Biochemist: A lone methionine sits among the helices that form this site on the YqeY-like protein. Our binder is a nanobody, numbered sequentially along its chain rather than by an antibody scheme.

The target sequence is MIYMNLKEQLMADFKQALKDRDETAKNTISLARAAVKQYEVDHREELDDAGIQTLLQKQVKMRNDALSDFEKAGRQDLIDAYKSEIAILKKYLPEQLSTEKIAEIVRETAASMGIEGGKENMGKLMGAVMGKTKGLADGNEVRKQVMAFLG

The starting nanobody is QVQLQESGGGLVQAGGSLRLSCATSTHISNIYLLAWFRQAPGKEREFVAVLLMSDGRTDYANSVKNRFTISRDNAKNTVYLQMNSLKPEDTAVYYCAAILLSALIRLSGKPFNWGQGTQVTVSS

Predicted structure:
Amino acid sequence: MIYMNLKEQLMADFKQALKDRDETAKNTISLARAAVKQYEVDHREELDDAGIQTLLQKQVKMRNDALSDFEKAGRQDLIDAYKSEIAILKKYLPEQLSTEKIAEIVRETAASMGIEGGKENMGKLMGAVMGKTKGLADGNEVRKQVMAFLG
Amino acid sequence: QVQLQESGGGLVQAGGSLRLSCATSTHISNIYLLAWFRQAPGKEREFVAVLLMSDGRTDYANSVKNRFTISRDNAKNTVYLQMNSLKPEDTAVYYCAAILLSALIRLSGKPFNWGQGTQVTVSS
């Protein structure tokens, strides 16, 4: 088995999309690679896998925001290509934690810190849980679960 | 920063046709997708049609399928909405909106850039 980082995986998948004549995958992956390259040029650095995942999450978010505008306009048969592009990008991203798993992490983290409740512990507990869930959970959902635990 | 300018609206009899234009201040190749939306008085804005620039795919609201066609003229940096068999229900302000490739590459700003709108009125 040959190990490939995400940058190498994106290139390999781009080449495969060309061979398969998969225009959606080709264009989606090309844009993702361009975003990585532009960031590296602008910041004069090379991104590791975590940095690439951060950029891909932003590309998913921008597409989801556009779909939300289409949904507000009452479209039931929204553009399948857009959803396909999101699915393609999500292949490179870790699966997100469920609300239940986030709540479990909050409880376990609080226990390890000796925290049983109280709003005065918000900053301390929030910081610790955010560290443990970085890249795997929405910050707003983490905040919700921390607040629910502390009362 | 892109500017979108709609034109071609007006008053037309039911059953008639109009062609709306959305002129862009940037080359068409810089656009990821361009969509038309419309908003009738007292109603929420609704989707009409979309063109994906990279592969030419289109999609339409059910209410306008087979009557409206979205197309482009790359030389003029313009996207069109051909509206045939118009009905009074099509009366609305029509907006074009675009997502730029640069917005996806640089990941900044809001996804859509909106035009000012053009009024279409279909009389019975």

Structural biologist: That methionine is the target's Met62, which lies against the nanobody's CDR3 loop. Every structure and every shift in binding here is a computed prediction, unconfirmed by experiment.

Biochemist: What happens with Leu104 to Phe and Phe112 to Gln, both in CDR3?

Structural biologist: The pair is predicted to be harmful, so the starting design remains the current lead. There, Leu104 rests against the target's Met62 and its backbone hydrogen-bonds to Gln59, while Phe112 covers the target's Ala66, Asp69 and Phe70. The variant has no reliable docked structure, and neither change can be singled out.

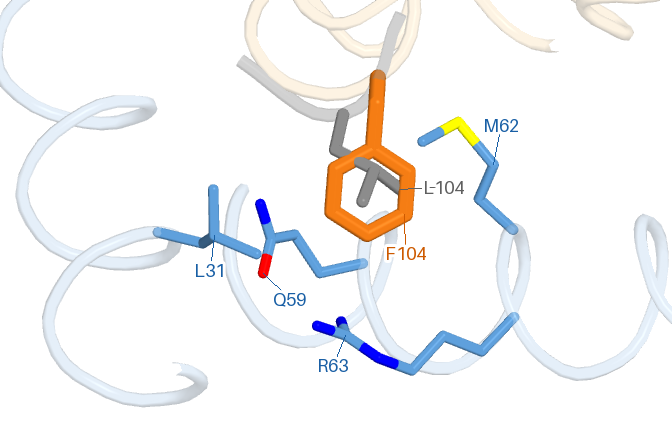
Leu104 to Phe near the target's Leu31, Gln59, Met62 and Arg63, with the old side chain gray, the new one orange and target residues blue. The close-ups each come from a single predicted structure, whose polar contacts are dashed; the discussion ignores those that don't recur across predictions.

Biochemist: And Leu52 to Arg, Asp55 to Tyr and Asp59 to Tyr, in CDR2?

Structural biologist: The modelled interface improves, and this becomes the current lead. Leu52 and Asp55 only graze the target, whereas Arg52 forms a salt bridge with its Glu85, and Tyr55 lies along its Glu23, Thr24 and Asn27 and hydrogen-bonds to Glu85. Tyr59 replaces a negative charge near the target's Asp77 with a ring against Asp77 and Leu78. All three plausibly suit this acidic surface, though their shares are unknown.

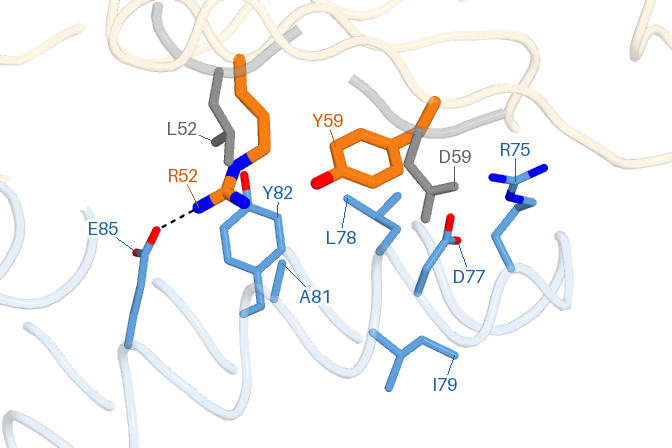
Asp59 to Tyr and Leu52 to Arg, with the target's Asp77, Leu78 and Glu85.

Biochemist: What about returning Tyr59 to Asp, along with Arg106 to Ala in CDR3?

Structural biologist: That is predicted to destabilize the complex, and we keep neither. Tyr59's contacts with the target's Asp77 and Leu78 vanish, as do Arg106's contact with Gln38 and salt bridge to Asp42. Neither short replacement engages the target consistently, so either loss could be responsible.

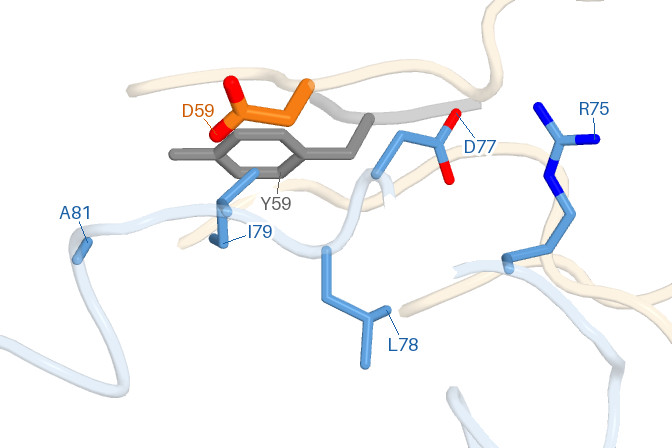
Tyr59 to Asp beside the target's Asp77 and Leu78.

Biochemist: How does Leu104 to Phe fare alone?

Structural biologist: It is predicted to be beneficial and joins the current lead. The backbone hydrogen bond to the target's Gln59 survives, and the larger ring reaches beyond Met62 to Leu31 and Arg63, probably filling more space. That casts suspicion on Gln112 in the first variant, although CDR2 now differs too.

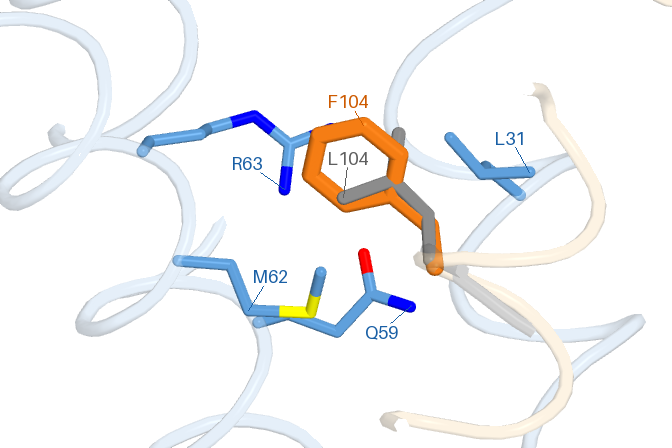
Leu104 to Phe among the target's Leu31, Gln59, Met62 and Arg63.

Biochemist: Suppose we reverse a charge, with Arg106 to Glu?

Structural biologist: The modelled interface deteriorates, so arginine stays. Glutamate gives up the contact with the target's Gln38 and the salt bridge to Asp42, and merely brushes Lys58. The binder's neighboring Ile105 also loses the target's Leu31. I infer that this spot favors a long, positive side chain able to reach Asp42.

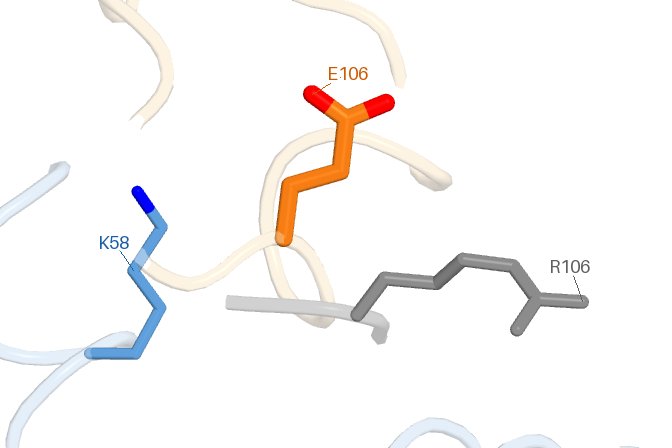
Arg106 to Glu near the target's Lys58, with the old binder overlaid on the new pose.

Biochemist: What of Ser54 to Gln in CDR2, with Phe112 to Tyr?

Structural biologist: Together they are predicted to be helpful, and both enter the current lead. The longer Gln54 settles against the target's Asn27, which serine by now hardly reaches. Tyr112, however, trades phenylalanine's firm contact with the target's Phe70 for glancing ones with Ala66, Asp69 and Phe70. The contacts leave any benefit from that tyrosine unexplained.

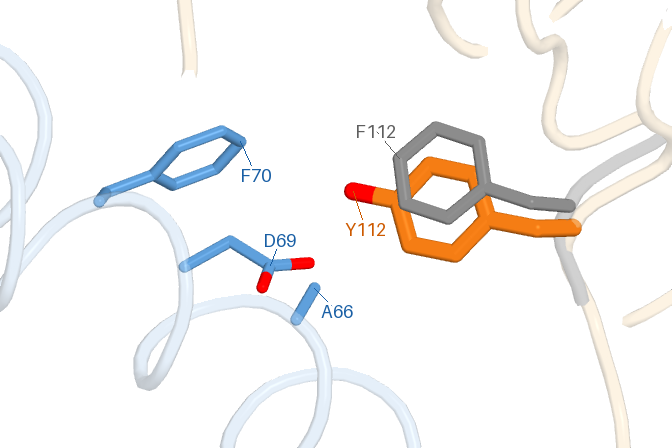
Phe112 to Tyr beside the target's Ala66, Asp69 and Phe70.

Biochemist: Over in CDR1, what does Tyr32 to Leu do?

Structural biologist: It is predicted to be damaging, and we retain tyrosine. Tyr32 leans against the target's Tyr82 and hydrogen-bonds to Glu85. Leucine is shorter, has no hydroxyl and just skims the target's Leu31, so hydrophobic character alone seems insufficient here.

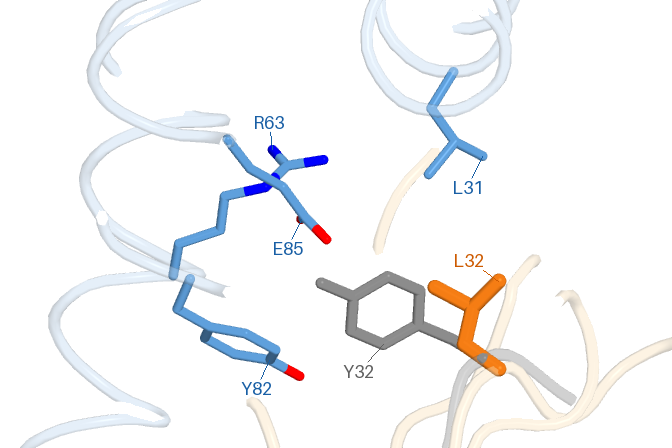
Tyr32 to Leu, with the target's Leu31, Arg63, Tyr82 and Glu85.

Biochemist: And Ser108 to Ala, in CDR3?

Structural biologist: That is predicted to be neutral, and the current lead keeps serine. Ser108 only grazes the target's Met62 and alanine makes no lasting contact, so the hydroxyl apparently contributes little.

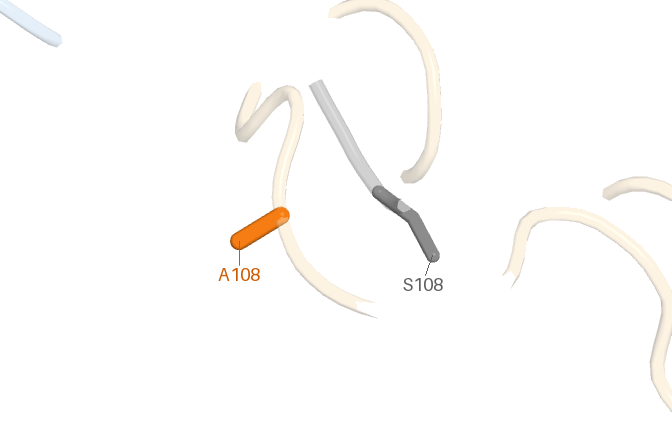
Ser108 to Ala, with no target residue near enough to be drawn.

Biochemist: What about its neighbor, Leu107 to Ala?

Structural biologist: This change is predicted to be deleterious and is dropped. Leu107 spans the target's Leu55 and Lys58, while alanine reaches only Lys58. Losing the hydrophobic contact between the leucines is the likely cost.

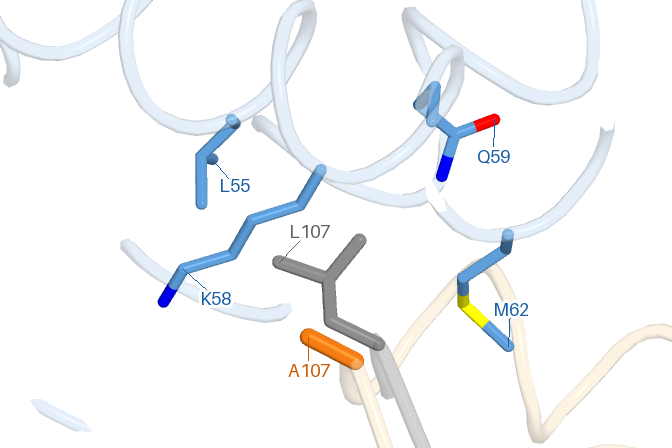
Leu107 to Ala, with the target's Leu55, Lys58, Gln59 and Met62.

Biochemist: Staying in CDR3, how do Ser102 to Glu and Pro111 to Leu fare?

Structural biologist: They are predicted to stabilize the complex, giving a new current lead. Pro111 contacts only the target's Met62, but leucine extends along that helix to Asp65 and Ala66, and the binder's Tyr112 now sits against the target's Asp69. Neither serine nor glutamate at 102 holds a target contact. Leu111 offers the more visible explanation, but no variant separates the two.

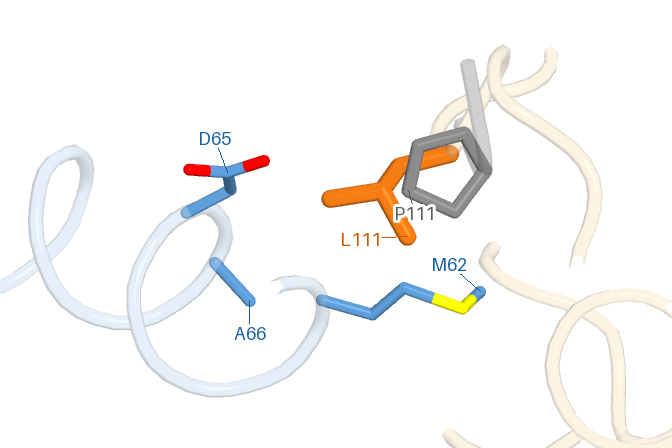
Pro111 to Leu against the target's Met62, Asp65 and Ala66.

Biochemist: What comes of Tyr59 to Leu with Leu107 to Ile?

Structural biologist: The combination is predicted to be harmful, so the current lead stands. Leu59 keeps the target's Leu78 and exchanges Asp77 for Phe70 and Arg75, while the binder's Tyr60 loses its backbone hydrogen bond to Arg75. Ile107, like alanine, contacts the target's Lys58 but misses Leu55, perhaps because it branches closer to the backbone. Either change may contribute.

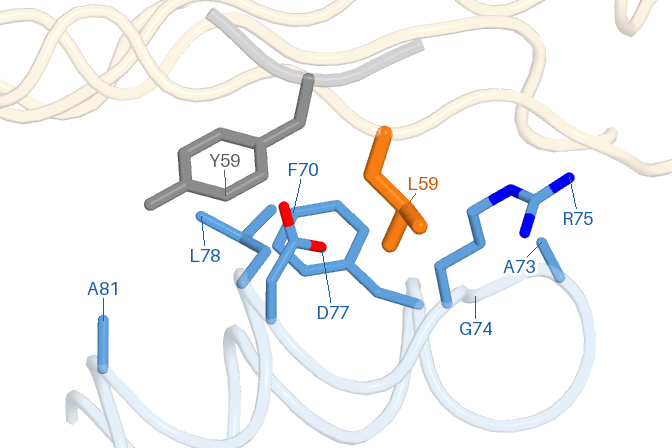
Tyr59 to Leu among the target's Phe70, Arg75, Asp77 and Leu78.

Biochemist: And taking Phe104 back to Leu?

Structural biologist: That is predicted to be tolerated, with no clear gain, so phenylalanine stays. Leucine keeps the target's Met62 and the backbone bond to Gln59 but releases Leu31 and Arg63. New contacts may compensate, including the binder's Tyr32 hydrogen-bonding to the target's Arg63 and its Leu107 meeting Gln59. The ring's earlier advantage seems to depend on its surroundings.

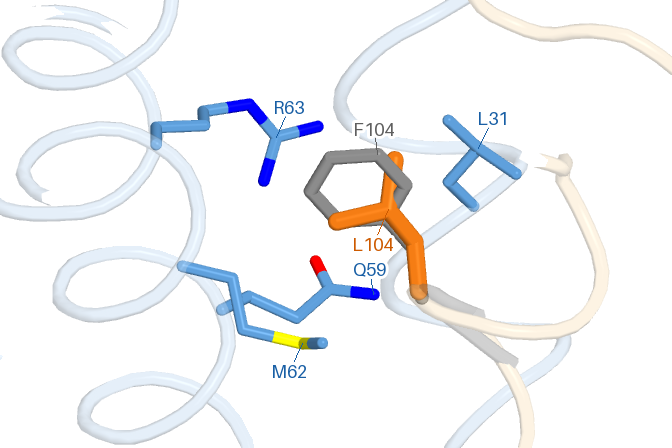
Phe104 to Leu, with the target's Leu31, Gln59, Met62 and Arg63.

Biochemist: What about Tyr59 to Met, Arg106 to Thr and Tyr112 to Ser?

Structural biologist: The set is predicted to be severely damaging, and none is kept. It removes the ring against the target's Asp77 and Leu78, the charge paired with Asp42, and the tyrosine that now hydrogen-bonds to Asp69. No dependable binding arrangement emerges, so I cannot place the replacements or divide the blame.

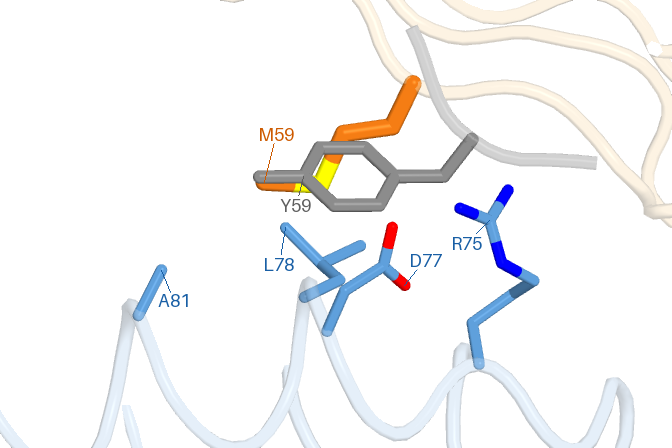
Tyr59 to Met near the target's Arg75, Asp77, Leu78 and Ala81.

Biochemist: How about Gln54 to Leu, Ile105 to Phe and Leu107 to Trp?

Structural biologist: The modelled interface deteriorates sharply, leaving the current lead in place. Leu54 loosens the contact with the target's Asn27. Phe105 keeps the target's Ala34 and gains Ala35, but loses Leu31 and Gln38. Trp107 stays on the target's Lys58 while leaving Leu55 for Tyr39 and Thr54, and the binder's Arg106 slips off Gln38. The bulky rings may displace CDR3, though neither is isolated here.

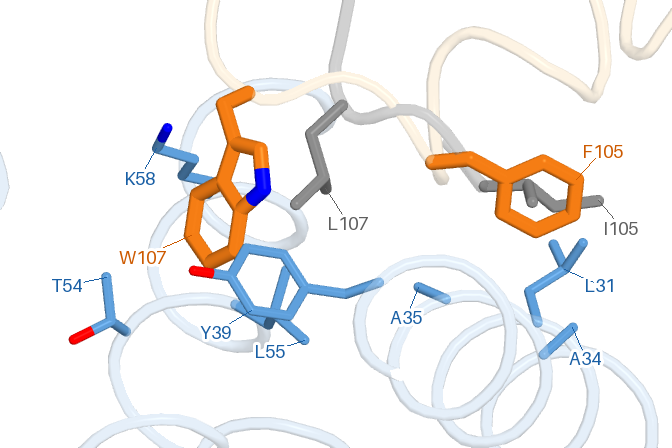
Ile105 to Phe and Leu107 to Trp, with the target's Leu31, Ala34, Ala35, Tyr39, Leu55 and Lys58.

Biochemist: And Tyr32 to Arg with Ile105 to Phe?

Structural biologist: They are predicted to destabilize the complex greatly, and both are discarded. Tyr32's ring meets the target's Leu31 and Tyr82, and Ile105 fits against Leu31, Ala34 and Gln38. Arginine could in principle pair with the target's Glu85, but the variant's placement is too uncertain to assign contacts. Phe105 recurs from the previous variant, which makes it suspect without settling the cause.

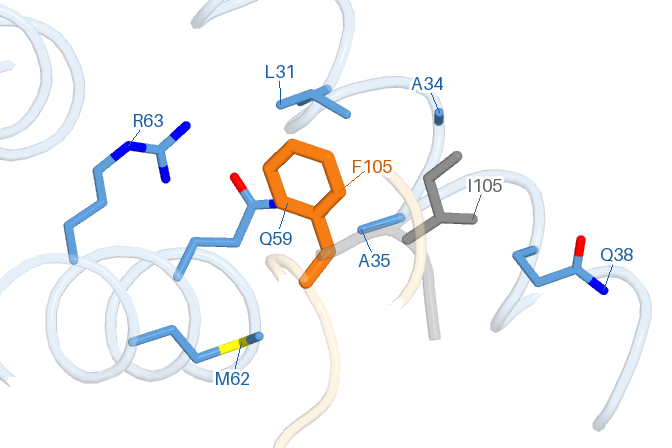
Ile105 to Phe near the target's Leu31, Ala34 and Gln38, with the variant overlaid on the earlier design's pose.

Biochemist: Which design comes out best overall?

Structural biologist: The current lead, which carries Arg52, Gln54, Tyr55, Tyr59, Glu102, Phe104, Leu111 and Tyr112. It is predicted to bind far better than the start, with a confidently modelled interface.

Its sequence is QVQLQESGGGLVQAGGSLRLSCATSTHISNIYLLAWFRQAPGKEREFVAVLRMQYGRTYYANSVKNRFTISRDNAKNTVYLQMNSLKPEDTAVYYCAAILLEAFIRLSGKLYNWGQGTQVTVSS

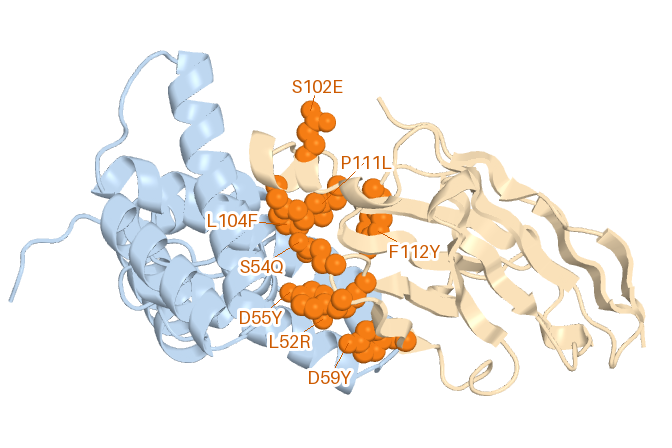
The final complex, with the target pale blue, the binder pale orange and side chains that differ from the start as orange spheres.

Biochemist: So what does this target want from a binder?

Structural biologist: The predictions favor a hydrophobic CDR3 fitted to the helices: Ile105 against the target's Leu31 and Ala34, Leu107 reaching Leu55, and phenylalanine or leucine at 104 beside Met62. Around that core, they favor Arg106 paired with the target's Asp42, and Tyr32 meeting its Tyr82 and Glu85.

Other preferences rest on grouped changes: Arg52 for the target's Glu85, Gln54 and Tyr55 by Asn27, Tyr59 over Asp77 and Leu78, Leu111 along the Met62 helix, and an aromatic ring at 112 near Asp69. The predictions argue against acidic side chains at binder positions 59 and 106, against shortening 32 or 107, and, more tentatively, against bulky rings at 105 and 107.